Redesigning a minibinder against a diguanylate cyclase

The target is a diguanylate cyclase from Gammaproteobacteria.

Target sequence: MLARKMDAMAHRDPLTGLANRRHFDRVCKHAIAQGTTLEVPLTVILLDVDFFKRYNDRYGHQAGDECLILVAECLEESVREPGDLVARYGGEEFVVLLQETNLAAGERVAQRIRSTLATRALPHEGSDVAPHLTLSQGFAQWRQGESLVMLLERVDGALYQAKEEGRNGYRLAS

Starting binder: MLSEYDKVKRAIRRTWIDMLKNHPEALEAADDLISPPPDADAELEAVEKLYGEDSPAAKTFKKYVELRKKYEELR

Predicted starting complex, target first:
Amino acid sequence: MLARKMDAMAHRDPLTGLANRRHFDRVCKHAIAQGTTLEVPLTVILLDVDFFKRYNDRYGHQAGDECLILVAECLEESVREPGDLVARYGGEEFVVLLQETNLAAGERVAQRIRSTLATRALPHEGSDVAPHLTLSQGFAQWRQGESLVMLLERVDGALYQAKEEGRNGYRLAS
Amino acid sequence: MLSEYDKVKRAIRRTWIDMLKNHPEALEAADDLISPPPDADAELEAVEKLYGEDSPAAKTFKKYVELRKKYEELR
């Protein structure tokens, strides 16, 4: 009981039930090692909730927590393959590992995530970009020889660009 | 233009990436804690005890902890 509870806390985010950052990093590193050996593609999406501080300021932190839970649900709905992983990477930052997934398929997942969240139409009166909650996304297909660190740096750059170029959308890493 | 809040969030993520690159041993030390909430201070203390509080690993982990505290204040 205690060991199982401590193991769950080591791998899971208690608010959303998603994998945490450390678990994602380990799984993604292993997926990269397998992809290197088997020469199969994988894609990573890094996501951030647009104007989340304004959401908390307007609606309160409890509503903010419920918002993060809703986002986690939308991500899990959009990412349903057994080998894929959805994780909470930070406060309102999420990351998705898509195994056996090339760039074109990864883009379709990014679009599905955006559409799924838009359908939920959670009001966000503090947003500058939509009347509802939106995400910014950066994604990249892993390259042979690329480490987890190098991949994460490229995806971070793409996410930064998505925010700079208008939010509520996705950008491919260069 | 990104806000201070957005910049702090990115700084946290980039500091974590830096630890993955340059100080994986600090991440292993923090992961070995049995404590269910590795509060960030407990994780930092573990890293400092193993590597010294003036080590590059401990300094980077301390920066990460300080950024997380700032994020919680801004959030």
């Amino acid at each position: 009981m205690l060991a199982r509870k401590m193991d769950a806390m080591a791998h899971r985010d208690p608010l959303t039930g998603l994998a945490n950052r450390r678990h994602f990093d380990r799984v993604c590193k292993h997926a990269i090692a397998q992809g290197t050996t088997l020469e199969v593609p994988l894609t990573v999406i890094l996501l951030d909730v647009d104007f989340f501080k304004r959401y908390n300021d307007r609606y309160g932190h409890q509503a903010g927590d419920e918002c993060l839970i809703l986002v986690a649900e939308c991500l899990e709905e959009s990412v349903r393959e057994p080998g894929d992983l959805v994780a909470r990477y930070g406060g309102e930052e999420f990351v998705v590992l898509l195994q056996e997934t090339n760039l074109a398929a990864g883009e379709r997942v990014a679009q599905r995530i955006r559409s799924t969240l838009a359908t939920r139409a959670l009001p966000h009166e503090g947003s500058d970009v939509a009347p509802h909650l939106t995400l910014s996304q950066g994604f990249a297909q892993w390259r042979q020889g690329e480490s987890l660190v190098m991949l994460l740096e490229r995806v971070d750059g793409a996410l930064y660009q998505a925010k700079e170029e208008g939010r509520n959308g996705y950008r491919l890493a260069s | 233009m990104l806000s201070e809040y957005d910049k702090v969030k990115r700084a946290i993520r980039r500091t974590w990436i830096d630890m993955l690159k340059n100080h994986p041993e600090a991440l292993e030390a923090a992961d070995d804690l049995i404590s269910p909430p590795p509060d960030a201070d407990a994780e930092l203390e573990a890293v400092e005890k193993l590597y010294g509080e003036d080590s590059p690993a401990a300094k980077t982990f301390k920066k990460y902890v300080e950024l997380r505290k700032k994020y919680e204040e801004l959030r």

Every structure and outcome here is a computed prediction, unconfirmed by experiment.

1. What does p.Tyr5Phe/p.Ile17Val/p.Pro36Glu do to the starting binder? Tyr5 rests against target Lys53 and hydrogen-bonds to Glu92, Ile17 sits on target Leu152 and Glu153, and Pro36 touches target Met9. This design is far less likely to bind, by the model, and is dropped. It has no reliable placement on the target. Losing a hydroxyl and some hydrophobic bulk from the first helix may matter, but no single change can be blamed.

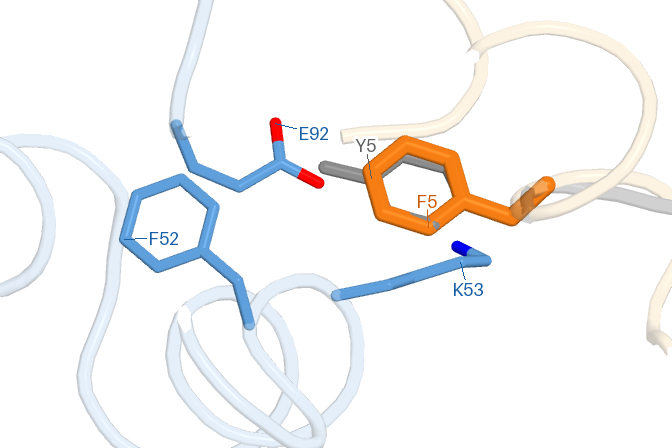
The p.Tyr5Phe change near target Phe52, Lys53 and Glu92, with the old side chain gray, the new one orange and target residues blue. Throughout, dashed lines are the polar contacts of just the one model drawn; only those that persist from model to model count as bonds in the text.

2. How does p.Pro37Glu/p.Phe61Ala fare? Pro37, in a loop, grazes target Met9, and Phe61, in the fourth helix, grazes target Arg22. The pair is predicted to bind more tightly and becomes the working design. Glu37 just reaches target Pro14 and Ala61 has no lasting partner, so the contacts do not explain the gain.

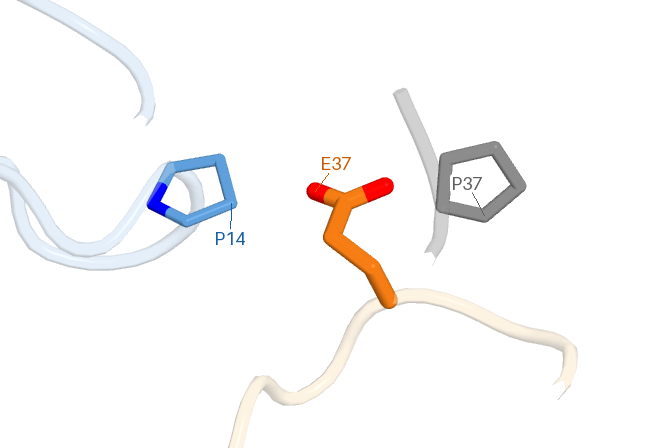
The p.Pro37Glu change near target Pro14, with the old binder overlaid on the new pose.

3. What comes of p.Arg14Leu/p.Pro36Asp? Arg14, in the first helix, forms a salt bridge with target Asp156, while Pro36 now brushes target Arg88. Predicted binding is about the same, so the working design stands. Leu14 lies against Asp156, perhaps offsetting the lost bridge, and Asp36 finds no consistent partner.

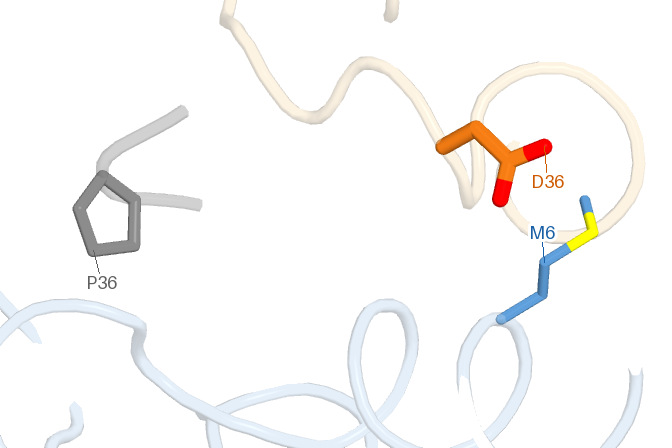
The p.Pro36Asp change near target Met6, with the old binder overlaid on the new pose.

4. What if the loop takes p.Ser35Gly/p.Pro36Asp/p.Pro38Asp? Of the old residues, only Pro36 reaches the target, lightly, at Arg88. By the model, the result is more likely to bind, and all three changes are kept. Asp36 makes a backbone hydrogen bond with target Asn20 and a salt bridge with Arg26. Asp38 pairs with target Arg21, and Gly35 grazes target Arg22. Since Asp36 made neither bond in design 3, a more flexible loop may be what lets the acids reach this basic patch.

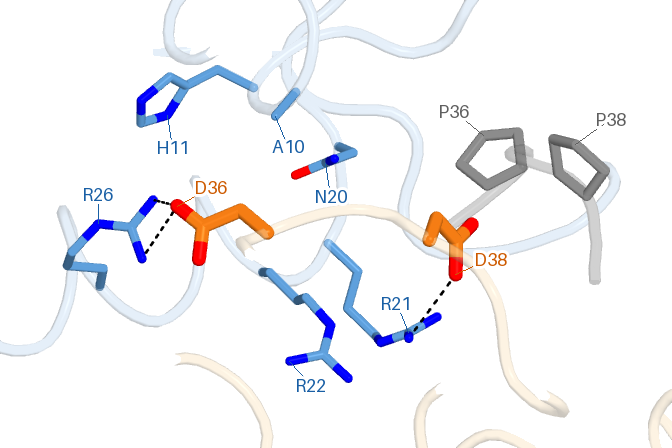
The p.Pro36Asp/p.Pro38Asp changes near target Asn20, Arg21, Arg22 and Arg26, with the old binder overlaid on the new pose.

5. What is the effect of p.Asp31Ala? Asp31, in the second helix, forms a salt bridge with target Arg22. The alanine version is predicted to bind more tightly and takes over as the working design. Ala31 only skims Arg22, so the contacts offer no clear cause. Binder Glu43 also pairs with that arginine, which may have made Asp31 redundant.

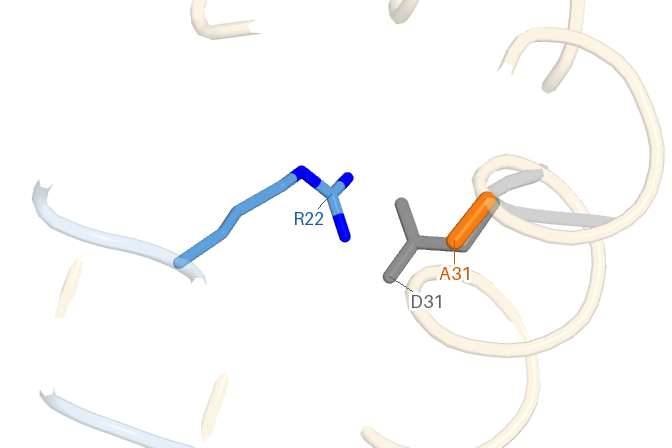
The p.Asp31Ala change beside target Arg22.

6. Where does p.Leu2Met/p.Asp39Gly/p.Ala58Gly lead? Leu2 rests on target Tyr160 and Lys163, while Asp39 in the loop and Ala58 in the fourth helix make no regular target contact. This design is predicted to bind far more weakly and is discarded. Met2 keeps only Tyr160, the glycines stay clear of the target, and binder Arg13, Trp16 and Asp36 each lose a contact. Glycine may loosen the fold, especially within a helix, though the changes cannot be separated.

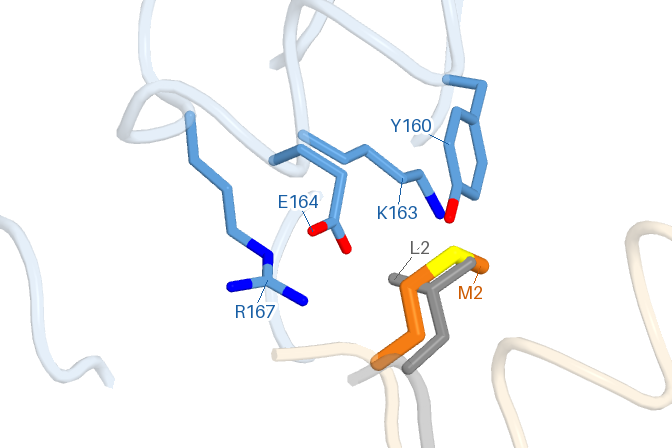
The p.Leu2Met change near target Tyr160, Lys163, Glu164 and Arg167.

7. How about p.Ile17Trp/p.Glu43Met? Ile17 sits on target Leu152 and Glu153, and Glu43, in the third helix, pairs with target Arg22. The model finds it about as likely to bind, and neither change is kept. Trp17 spreads further, onto target Val149, Asp156 and Tyr89, hydrogen-bonding to the last. Met43 disengages, and binder Arg13 and Trp16 lose their packing against Tyr89, so gains and losses may cancel.

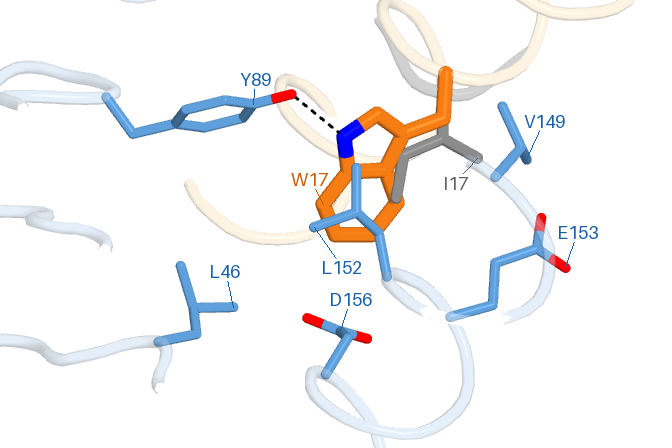
The p.Ile17Trp change among target Leu46, Tyr89, Val149, Leu152, Glu153 and Asp156.

8. What does p.Glu43Leu do alone? It replaces the same acidic partner of target Arg22. Predicted binding hardly moves, and Glu43 stays. Leu43 leaves the interface, while binder Glu28 picks up salt bridges with target Arg22 and Arg26. Another acid can apparently cover this patch.

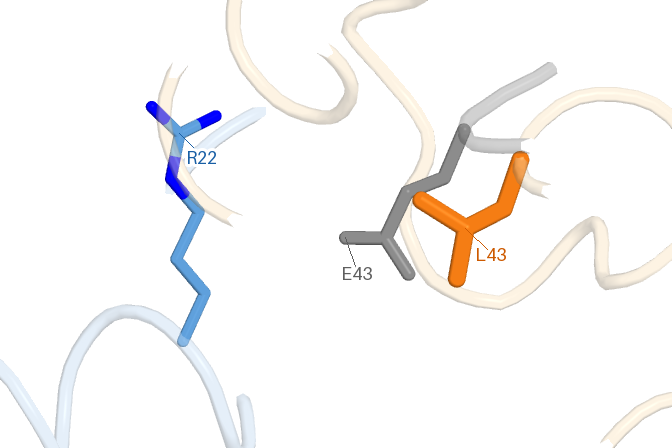
The p.Glu43Leu change with target Arg22.

9. What happens with p.Trp16Asp/p.Glu43Asp? Trp16 lies against target Arg21, Arg22 and Tyr89 and hydrogen-bonds to Asp25, while Glu43 pairs with target Arg22. Binding is predicted to be far weaker, and both changes are dropped. Asp43 keeps its bridge. Asp16 bonds to target Arg21 and Tyr89 but puts negative charge near Asp25. Since position 43 has tolerated larger changes, losing the broad tryptophan ring is the likelier cause.

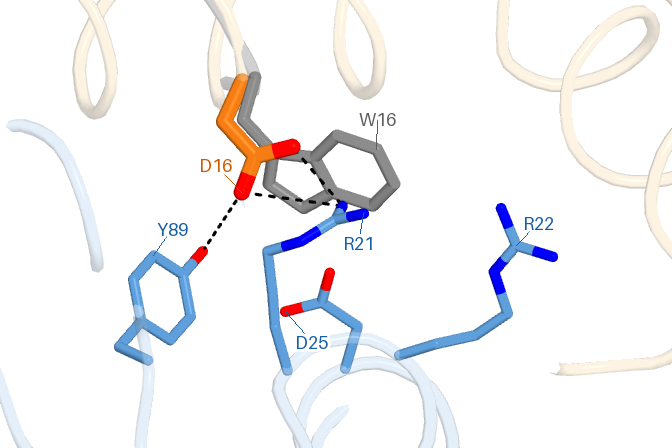
The p.Trp16Asp change among target Arg21, Arg22, Asp25 and Tyr89.

10. How does the loop respond to p.Asp36Gln? Asp36 holds target Asn20 by a backbone hydrogen bond and Arg26 by a salt bridge. The design is less likely to bind, by the model, so Asp36 remains. Neutral Gln36 keeps neither contact, suggesting that the charge helps anchor the loop.

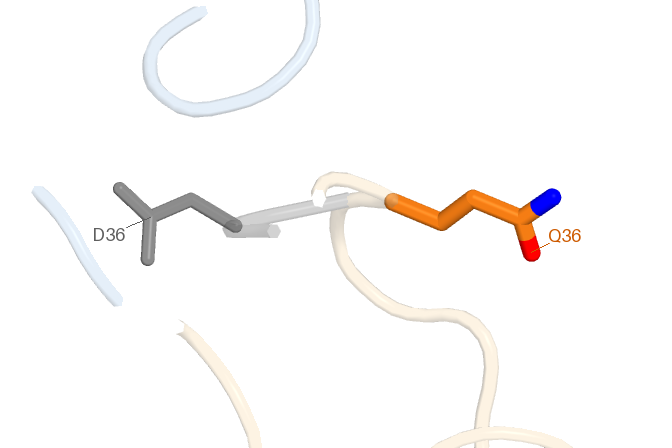
The p.Asp36Gln change, with the old binder overlaid on the new pose and no target residue near enough to draw.

11. What follows from p.Tyr64Phe? Tyr64, in the fourth helix, hydrogen-bonds to target Arg21. Predicted binding is essentially unchanged, and the working design keeps tyrosine. Phe64 lies against the same arginine, so the ring seems sufficient without its hydroxyl.

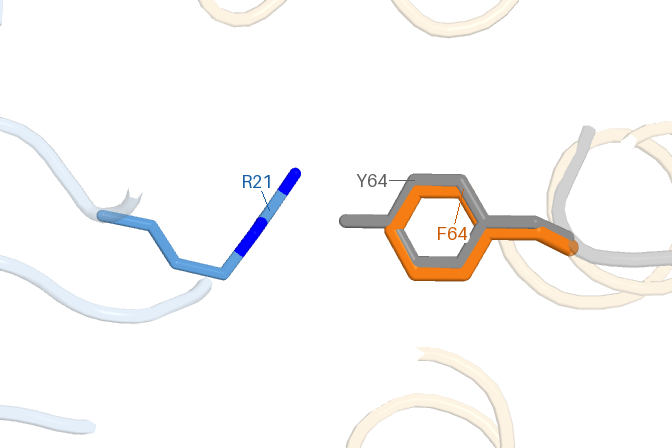
The p.Tyr64Phe change beside target Arg21.

12. What about p.Arg13Glu/p.Asp36Leu? Arg13 rests on target Leu46 and Tyr89 and bridges to Glu93 and Asp156, while Asp36 holds target Asn20 and Arg26. The pair is predicted to bind more weakly and is set aside. Glu13 pairs with target Arg21 but crowds the like-charged Glu93. Leu36 keeps the backbone bond and trades its salt bridge for packing against target His11, Arg22 and Arg26. Either change in charge could be responsible.

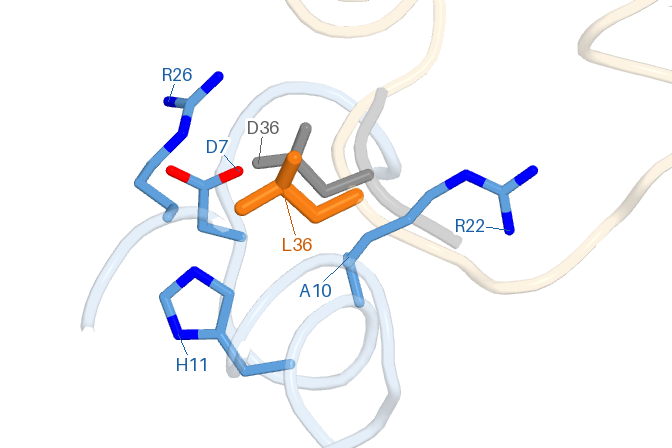
The p.Asp36Leu change near target Asp7, Ala10, His11, Arg22 and Arg26.

13. What does p.Arg14Leu do by itself? Arg14 still pairs with target Asp156. By the model, binding is about equally likely, and the change is not kept. Leu14 again lies against Asp156. The bridge may be dispensable because binder Arg10 and Arg13 also pair with that acid.

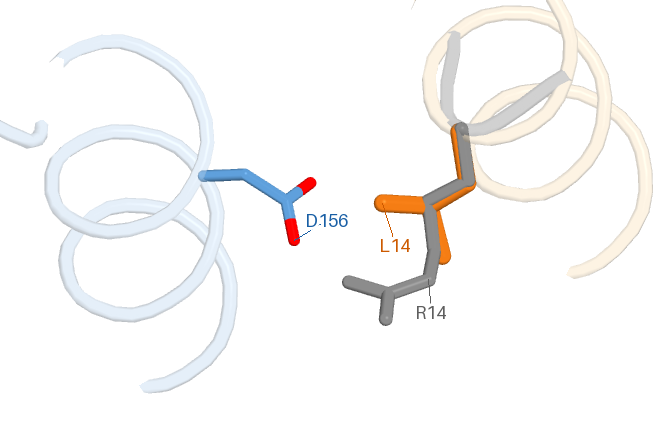
The p.Arg14Leu change beside target Asp156.

14. How does p.Val65Ala turn out? Val65, in the fourth helix, has no regular target partner. Predicted binding stays level, and valine remains. Ala65 has no partner either, which probably explains the tolerance, although binder Arg13 slips off target Tyr89.

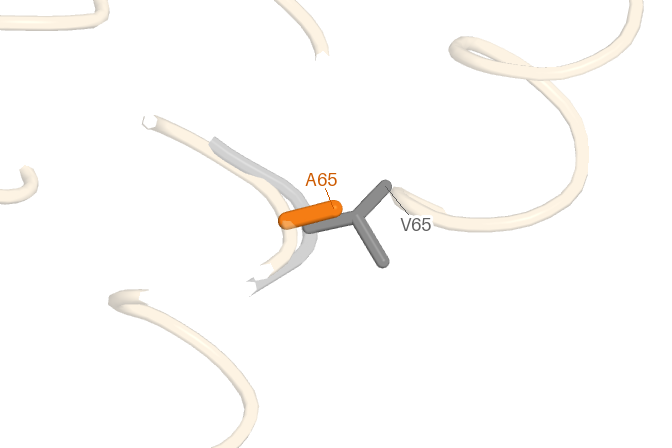
The p.Val65Ala change, with no target residue near enough to draw.

15. And p.Arg14Glu? It reverses the charge of a residue paired with target Asp156. This design is predicted to bind more weakly, so Arg14 stays. Glu14 loses touch with the target, and binder Asp6 loses its bridges to target Lys163 and Arg167. Since leucine is tolerated here, repulsion from Asp156 is a likelier cause than the missing arginine.

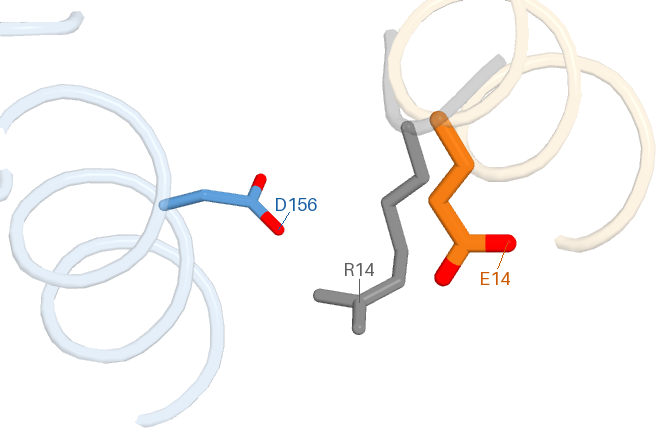
The p.Arg14Glu change with target Asp156.

16. What results from p.Leu2Ser/p.Ile17Ser/p.Leu20Tyr? Leu2 covers target Tyr160 and Lys163, Ile17 meets target Leu152 and Glu153, and Leu20 touches target Asp25. The model makes binding far less likely, and the working design stands. Ser2 disengages, Ser17 hydrogen-bonds to target Glu153, and Tyr20 reaches target Lys29, Leu148 and Val149. Binder Asp6 and Arg10 lose their salt bridges. Shrinking two hydrophobic side chains may unseat the first helix, though no change is isolated.

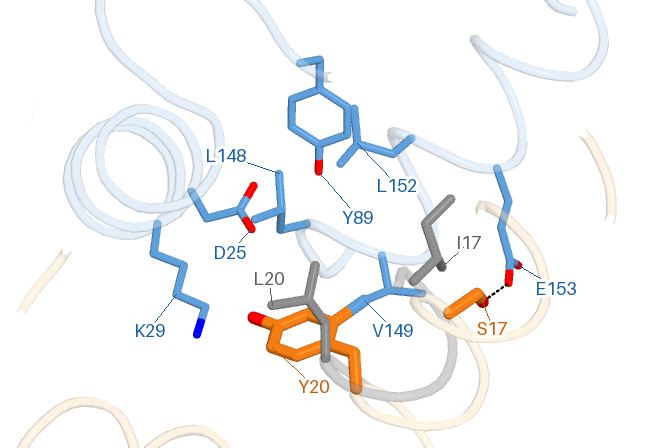
The p.Ile17Ser/p.Leu20Tyr changes near target Asp25, Lys29, Leu148, Val149, Leu152 and Glu153.

The best overall is design 5, which carries p.Asp31Ala/p.Ser35Gly/p.Pro36Asp/p.Pro37Glu/p.Pro38Asp/p.Phe61Ala. It has a confidently modelled interface and is predicted to bind far more tightly than the start.

Final binder: MLSEYDKVKRAIRRTWIDMLKNHPEALEAAADLIGDEDDADAELEAVEKLYGEDSPAAKTAKKYVELRKKYEELR

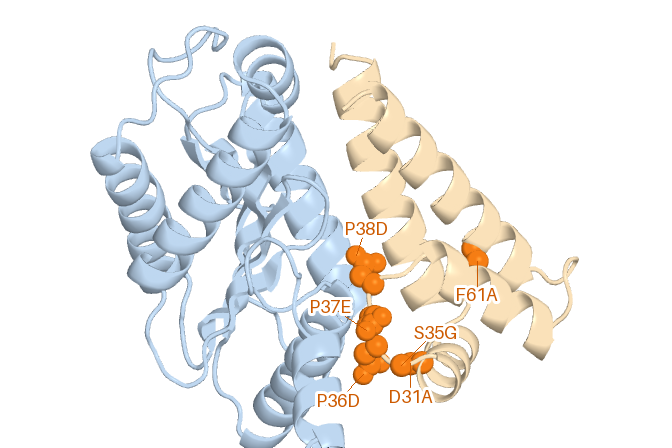
The final complex, with the target pale blue, the binder pale orange and side chains that differ from the start as orange spheres.

The predictions favor a first helix with a large aromatic at 16 and positive charge, notably Arg13, facing target Glu93 and Asp156. They also favor hydrophobic bulk at binder positions 2 and 17, although the evidence for all four positions comes from combined changes. Binder Tyr5, Asp6, Lys9, Arg10 and Tyr71 add hydrogen bonds and salt bridges, but none is tested alone.

Opposite target Arg21, Arg22 and Arg26, the predictions favor an acidic loop without its prolines, with Asp36 the best-supported anchor. Not every salt bridge helps: alanine is preferred to aspartate at binder position 31, and positions 14 and 43 accept leucine. The predictions argue against an acid at 14 and, less directly, against acids at 13 or 16, serines at 2 and 17, and glycines at 39 and 58.